# Fitting a helical minibinder to a mixed surface on a phage protein

The site on this phage protein posed a problem of mixed chemistry. Exposed hydrophobic side chains on a helix lay beside a loop rich in amides and hydroxyls, with a highly charged stretch nearby. A binder had to cover the nonpolar surface while giving partners to the polar groups it buried.

Target sequence: MVNFYTAKKKINGKEYTAQFNGISAALKAVDDSYIEGTNNTSVEKLSKYLFEHVIVDPKGLTPDDFDSMDEFNEVITFAREVMQGNFREKKEQKSNTKASKE

Starting binder, 80 residues: SSLVDRYVEEYAPYLSDDELRSFRRYAEEIERDPRAFSRILRRAFASGEFPDEERAGYAAPAFFKFHDALLEARRLAAAQ

The predicted pose of the binder on its target:
């Protein structure tokens, strides 16, 4: 599948490094975040996984370490995309077709 | 459903026709039982229906984003 990798992003002047731990790890994290008896996942459980296992620098983040909810959400969004393997630029498979417009 | 259609259309440039058919079928399974997401995806990637390693690298995040969008849509509907 997709190989193990890391990605870096600068958010609010601070640099974050996150790692893709494989699809199996991402699926387990989603499973573990489901709230029993519902069809919903827990933001708290998922963000805890992201801080502990996806964001590798800086280590030991908690929600209280952020200057704003906006900064927290940007960091979580970045980590979630890396966890899901969605940090590669997409390449069209049907690129030989000349569509008039995108 | 319209959500499945949207994600099939979004990923049509990146996957083969056979892979898009498979994506749709598994996405419909996920839509019926979101809690089974992990089990369905493990089966989808074990099935051989996504054989190209590069294209599987697009299919996986497509499924995750679809699942995120599905849960958000259901949350909004439940909030009235």
């Amino acid at each position: 599948m997709v190989n193990f990798y890391t990605a870096k992003k600068k958010i609010n002047g601070k640099e974050y490094t996150a790692q893709f731990n494989g699809i199996s790890a991402a699926l387990k994290a989603v499973d573990d975040s489901y709230i029993e008896g519902t069809n919903n996942t827990s933001v708290e459980k998922l963000s805890k996984y992201l801080f502990e296992h996806v964001i590798v620098d800086p280590k030991g983040l908690t929600p209280d370490d952020f200057d704003s909810m906006d900064e927290f959400n940007e960091v979580i969004t970045f980590a979630r995309e890396v966890m899901q393997g969605n940090f590669r630029e997409k390449k069209e498979q049907k690129s030989n077709t000349k569509a008039s417009k995108e | 459903s319209s959500l499945v259609d949207r994600y099939v259309e979004e990923y049509a440039p990146y996957l083969s026709d056979d892979e898009l058919r498979s994506f749709r079928r598994y996405a419909e399974e996920i839509e019926r039982d979101p809690r089974a997401f992990s089990r369905i995806l493990r089966r989808a990637f074990a099935s051989g229906e996504f054989p190209d390693e590069e294209r599987a690298g697009y299919a996986a995040p497509a499924f995750f984003k679809f699942h995120d969008a599905l849960l958000e849509a259901r949350r909004l509907a439940a909030a009235q």

The binder met the site mainly through helices 3 and 4 and the loop before helix 3. Each variant was compared with the reference, the best design up to that point. All structures and rankings here were computed, and none was measured in a laboratory.

## The target's polar loop

The first variant was L71Q, in binder helix 4, where the leucine had packed against target T41. It ranked better and became the reference. The glutamine hydrogen-bonded to target Y34 and T41 and to the backbone of N39 and T41, while packing against N40 and T41. An amide can both donate and accept hydrogen bonds, which probably suited this loop better than a hydrocarbon did. Binder F37 and F64 also gained contacts with target V30 and I23, respectively.

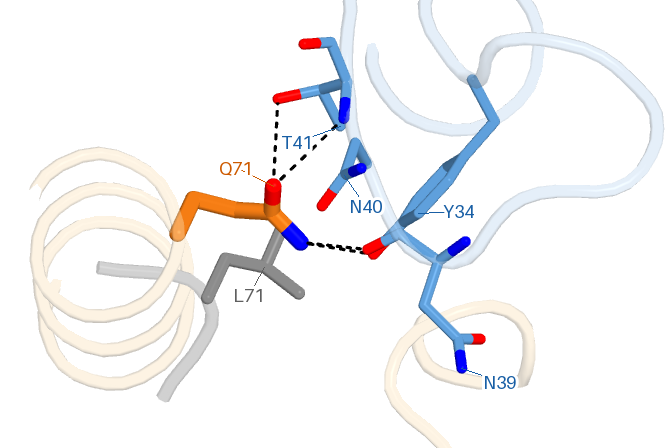
L71Q with target Y34, N39, N40 and T41; in the close-ups, the old side chain is gray, the new one orange and the target's residues blue. Dashes in these pictures mark polar contacts in a single prediction; only those that persist from model to model count as bonds in the text.

## The rim of the interface

P61E replaced a helix 4 proline that rested on target N86. The ranking stayed about level, and the proline was retained. The glutamate kept the N86 contact and formed a salt bridge with target K90, but the bridge from binder K65 to target E81 disappeared. One ion pair may simply have been traded for another.

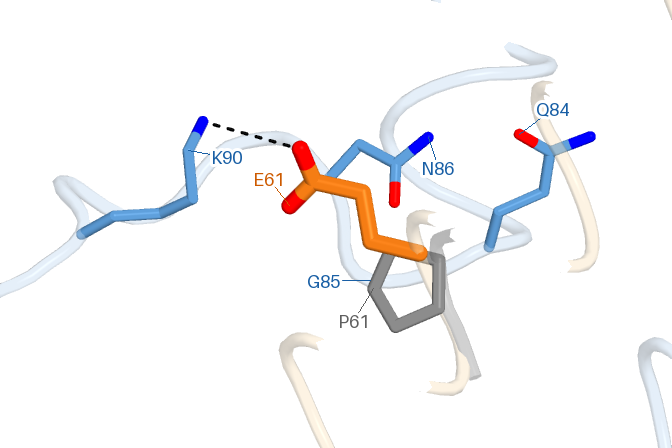
P61E with target Q84, G85, N86 and K90.

Next door, A60L enlarged an alanine that lay against target I23. This variant ranked worse. Although the leucine reached target F20 as well as I23, binder F64 lost its contact with I23, and the K65 salt bridge opened. The extra bulk may have disturbed the seating of helix 4.

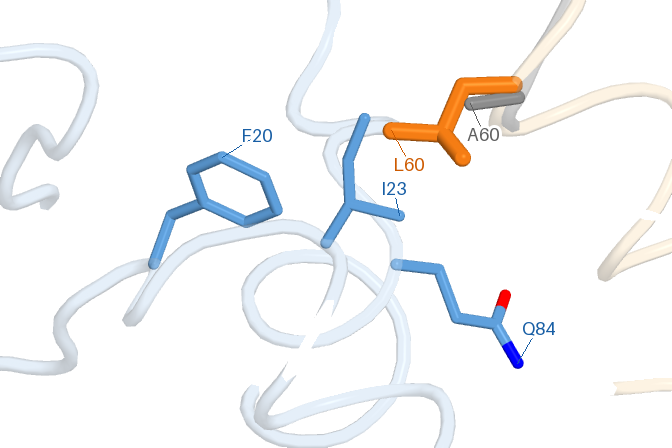
A60L with target F20, I23 and Q84.

In binder helix 1, P13D changed a proline that only grazed target Q93 and K94. It made no real difference to the ranking and was not kept. The aspartate just brushed K94 without forming a salt bridge, so its charge apparently found little use.

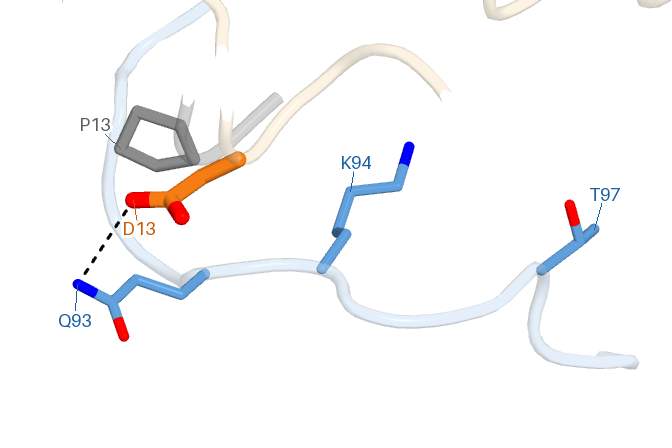
P13D with target Q93, K94 and T97.

## The hydrophobic patch and its polar neighbors

F64T replaced the helix 4 phenylalanine that spanned target I23, A26, L27, V30 and Q84. The variant ranked far worse. The model could no longer place the binder with confidence, so no new contacts could be read. A small, partly polar threonine presumably could not cover the surface that the ring had buried.

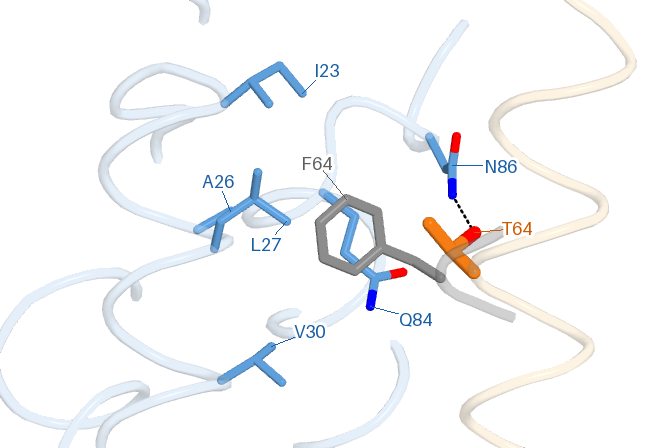
F64T with target I23, A26, L27, V30, Q84 and N86.

Binder R35, in the loop before helix 3, lay along target Y34, T38 and N39 and hydrogen-bonded to the T38 backbone. With R35N, the design ranked far worse. Its position on the target became uncertain. Asparagine is polar too, but it probably lacked the reach to lie along the loop and bond to its backbone.

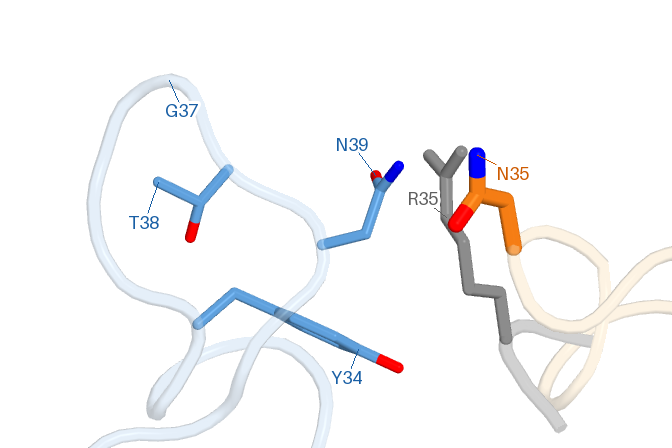
R35N with target Y34, G37, T38 and N39.

D68M exchanged a helix 4 aspartate that hydrogen-bonded to target Q84. The result ranked worse than the reference. Methionine packed against target R80 but gave up that bond, and binder Q71 lost a hydrogen bond to target T41. The F64 contact with target I23 and the K65 salt bridge also went. A carboxylate seemed the better match for this polar spot.

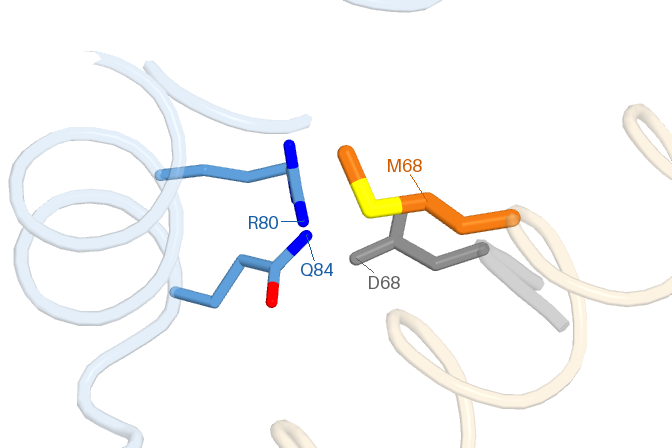
D68M with target R80 and Q84.

F64N returned to the binder ring that covered target I23, A26, L27, V30 and Q84. It ranked far worse. The binder shifted on the target, and the asparagine touched only Q84. As with threonine, the likely cause was the loss of a large nonpolar surface opposite the patch.

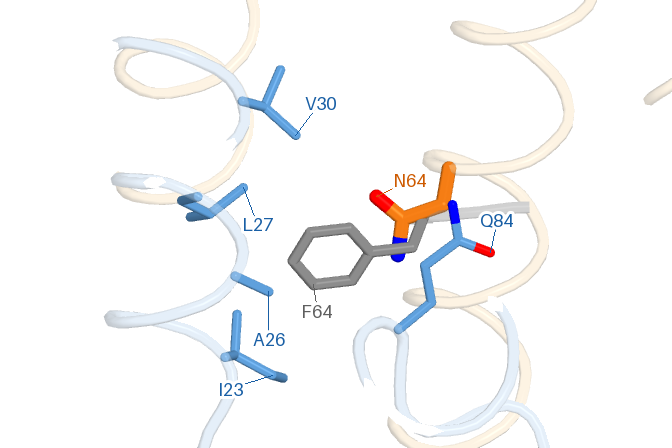
F64N with target I23, A26, L27, V30 and Q84.

## Helix 3 and the start of helix 4

L41Q put an amide in place of a helix 3 leucine that packed against target L27. The two designs ranked about equally, so the reference stood. Glutamine still touched L27, perhaps through its methylene groups, which suggested that this contact did not require a fully hydrophobic side chain.

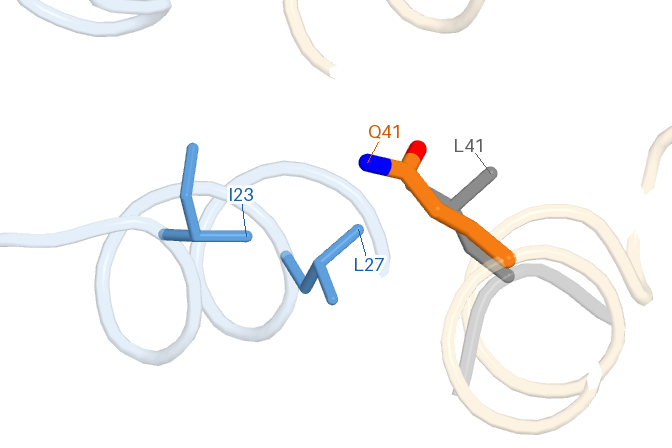
L41Q with target I23 and L27.

E53S shortened a glutamate early in binder helix 4. It had touched target M1 in the starting design but had no consistent partner in the reference. The ranking hardly moved, and the replacement was dropped. Serine found no partner either, as might be expected at a position mostly facing solvent.

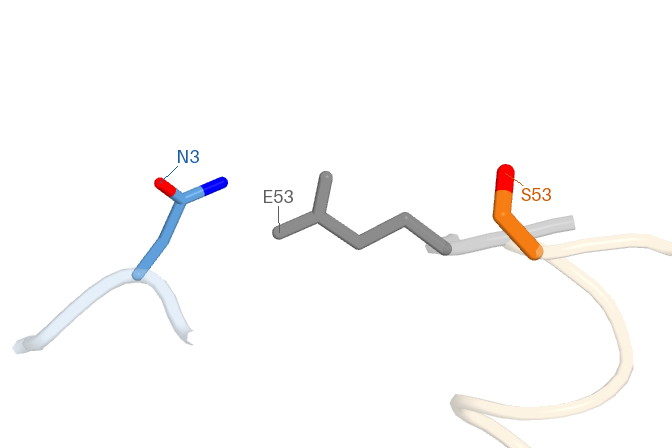
E53S with target N3.

E53K reversed the charge of the same unpaired binder glutamate. This variant also ranked level with the reference and was set aside. The lysine only skimmed target M1, while binder P13 and Y14 rearranged their contacts with the target's K91–Q93 stretch. Charge at position 53 appeared to matter little.

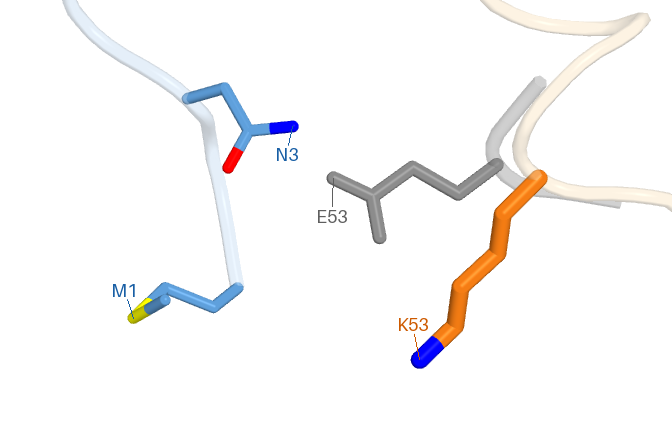
E53K with target M1 and N3.

L41V placed a shorter, branched side chain where the binder's leucine met target L27. It ranked better, and the design carrying L71Q+L41V became the reference. Valine kept the L27 contact, and the gains appeared elsewhere. Binder R42 hydrogen-bonded to the side chain and backbone of target S24, and binder P13 made a backbone hydrogen bond with target Q93. A few packing contacts lapsed, including that of binder F64 with target I23. Valine may have let helix 3 settle in a way that the longer leucine and glutamine did not.

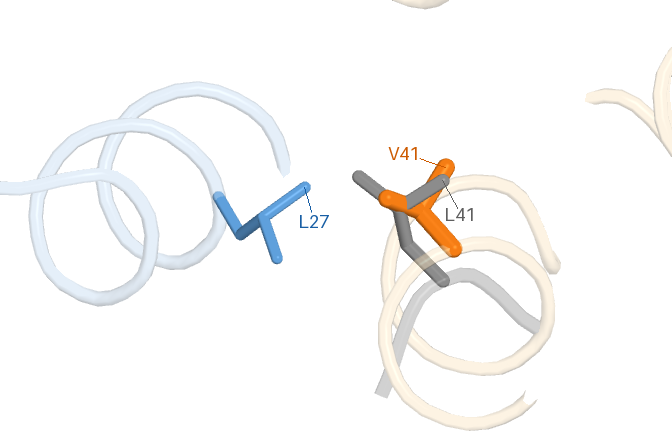
L41V with target L27.

## Around target Y34 and L27

H67R replaced a helix 4 histidine that both packed against target Y34 and hydrogen-bonded to it. The variant ranked worse. Arginine reached target V30 and bonded to T41, but it left Y34 and brought its positive charge near target R80. Binder P34 and Q71 lost their bonds to Y34 as well. Losing the network around the tyrosine was the likely cost, perhaps compounded by repulsion.

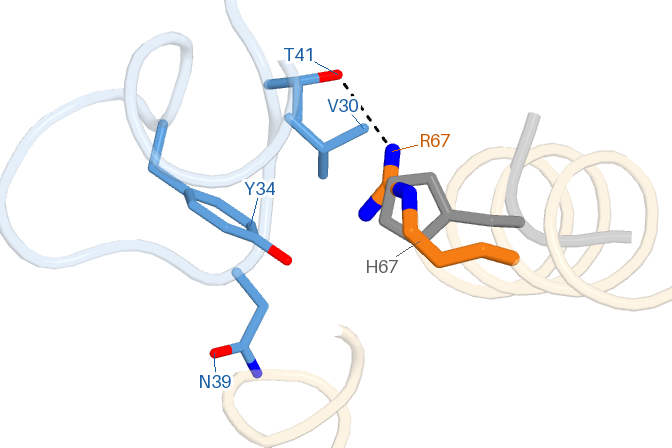
H67R with target V30, Y34, N39 and T41.

In helix 3, F37L removed a ring that lay on target L27 and V30. That change ranked worse. Leucine touched the same residues, but binder R42 lost its bond to the target S24 backbone, binder F45 left target I23, and the P13 backbone bond vanished. The ring may have helped hold helix 3 in position.

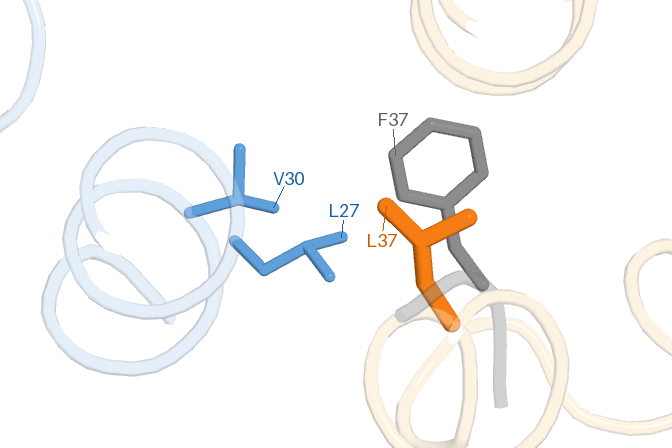
F37L with target L27 and V30.

## The flanks of the site

E54M altered a helix 4 glutamate that had paired with target K91 in the starting design but had no lasting contact in the reference. It ranked worse. Methionine made no lasting contact either, and the bond between binder P13 and target Q93 was lost. The contacts did not clearly explain the result, though removing a negative charge near the target's lysine-rich tail may have contributed.

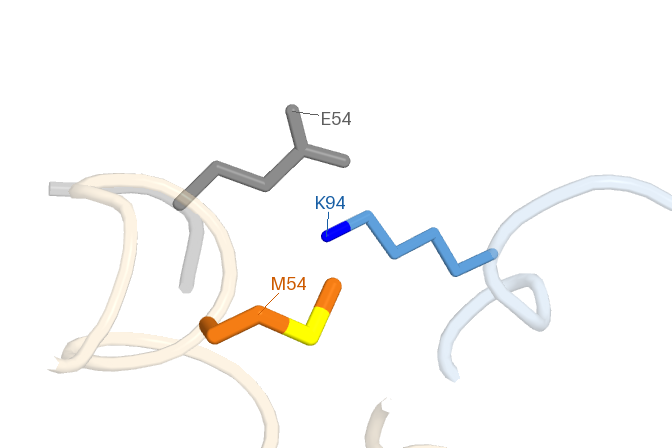
E54M with target K94, the old binder laid onto the new pose.

Binder R42, in helix 3, hydrogen-bonded to target S24 and packed against L27. Replacing it, in R42Y, gave a design that ranked worse. The tyrosine made no bonds to S24 and scarcely reached L27, and the P13 backbone bond was again absent. A rigid ring probably could not copy the arginine's flexible stem and hydrogen-bonding tip.

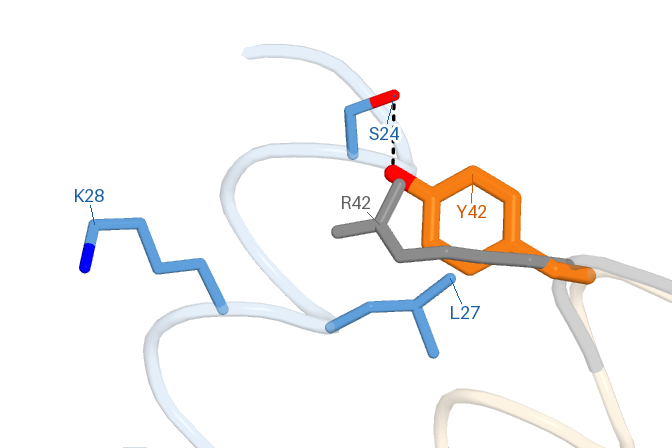
R42Y with target S24, L27 and K28.

P61A trimmed the binder proline that sat against target N86. The alanine variant ranked worse. It made only glancing contact with target Q84 and N86. Binder K65 moved from target E81 to N86, and binder F45 left target I23. Since glutamate had kept the N86 contact and been tolerated earlier, reaching that residue may have mattered more than proline's rigidity.

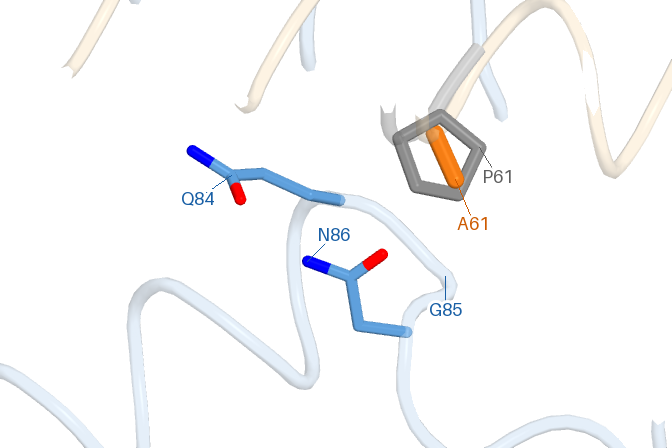
P61A with target Q84, G85 and N86.

## The center of helix 4

H67A cut back the binder histidine that packed and bonded with target Y34. It ranked far worse. Alanine had no stable contact with the target, binder Q71 lost its bond to Y34, and both Q71 and binder R74 lost their bonds to the target N39 backbone. Taken with H67R, this suggested that the histidine supported the surrounding polar network, a role that neither a longer nor a shorter side chain filled.

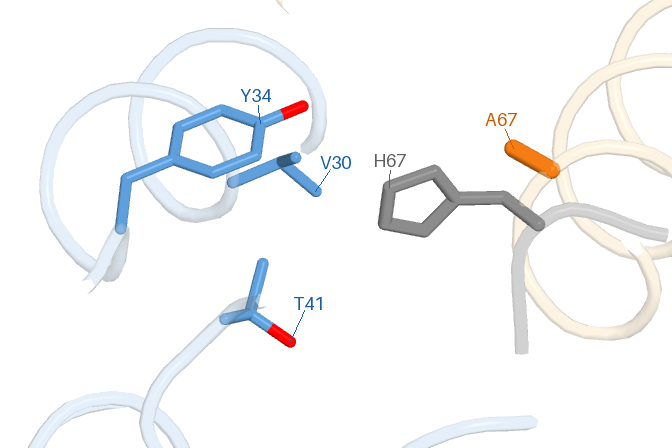
H67A with target V30, Y34 and T41.

F64M put a flexible hydrophobic side chain in place of the binder ring, which now covered target A26, L27, V30 and Q84. The variant ranked worse. Methionine retained A26 and Q84 but missed L27 and V30, and binder F45 lost target I23. The penalty was milder than for threonine or asparagine on the earlier reference, suggesting that hydrophobicity helped but the ring's breadth also counted.

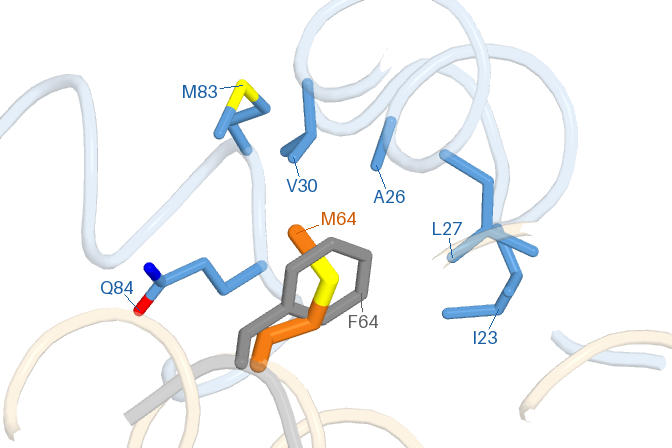
F64M with target I23, A26, L27, V30, M83 and Q84.

## What the target wants from a binder

The best design overall carried L41V+L71Q. It ranked far better than the starting binder, and its interface was predicted with confidence.

Final sequence: SSLVDRYVEEYAPYLSDDELRSFRRYAEEIERDPRAFSRIVRRAFASGEFPDEERAGYAAPAFFKFHDALQEARRLAAAQ

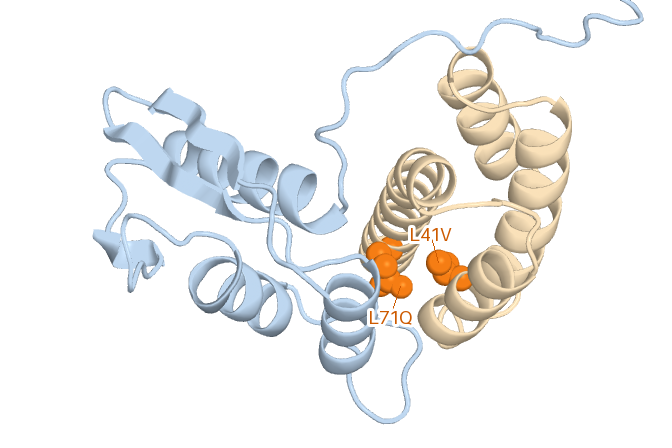
The final complex, with the target in pale blue, the binder in pale orange and the side chains that differ from the start as orange spheres.

The predictions favored aromatic cover for the target's hydrophobic patch, with binder F64 over A26, L27 and V30, and binder F37 over L27 and V30. Beside these rings they preferred compact side chains to leucine: valine at binder position 41 and alanine at 60.

At the target's Y34–T41 loop, they favored side chains that both pack and hydrogen-bond, namely binder R35, H67 and Q71. Together with F64, R35 and H67 were the positions where a replacement cost most. Around this center, the preferred arrangement placed binder R42 at target S24, binder D68 at target Q84, and a side chain at binder position 61 large enough to reach target N86. Binder position 53 accepted either charge, and position 13 tolerated aspartate.

The predictions argued against shrinking the aromatic side chains, shortening binder R35, or replacing H67 with a residue that abandons target Y34. They also disfavored trading binder E54 or D68 for methionine. A new contact was not enough when it came at the expense of neighboring ones, and the rankings favored keeping both the hydrophobic cover and the hydrogen-bond network intact.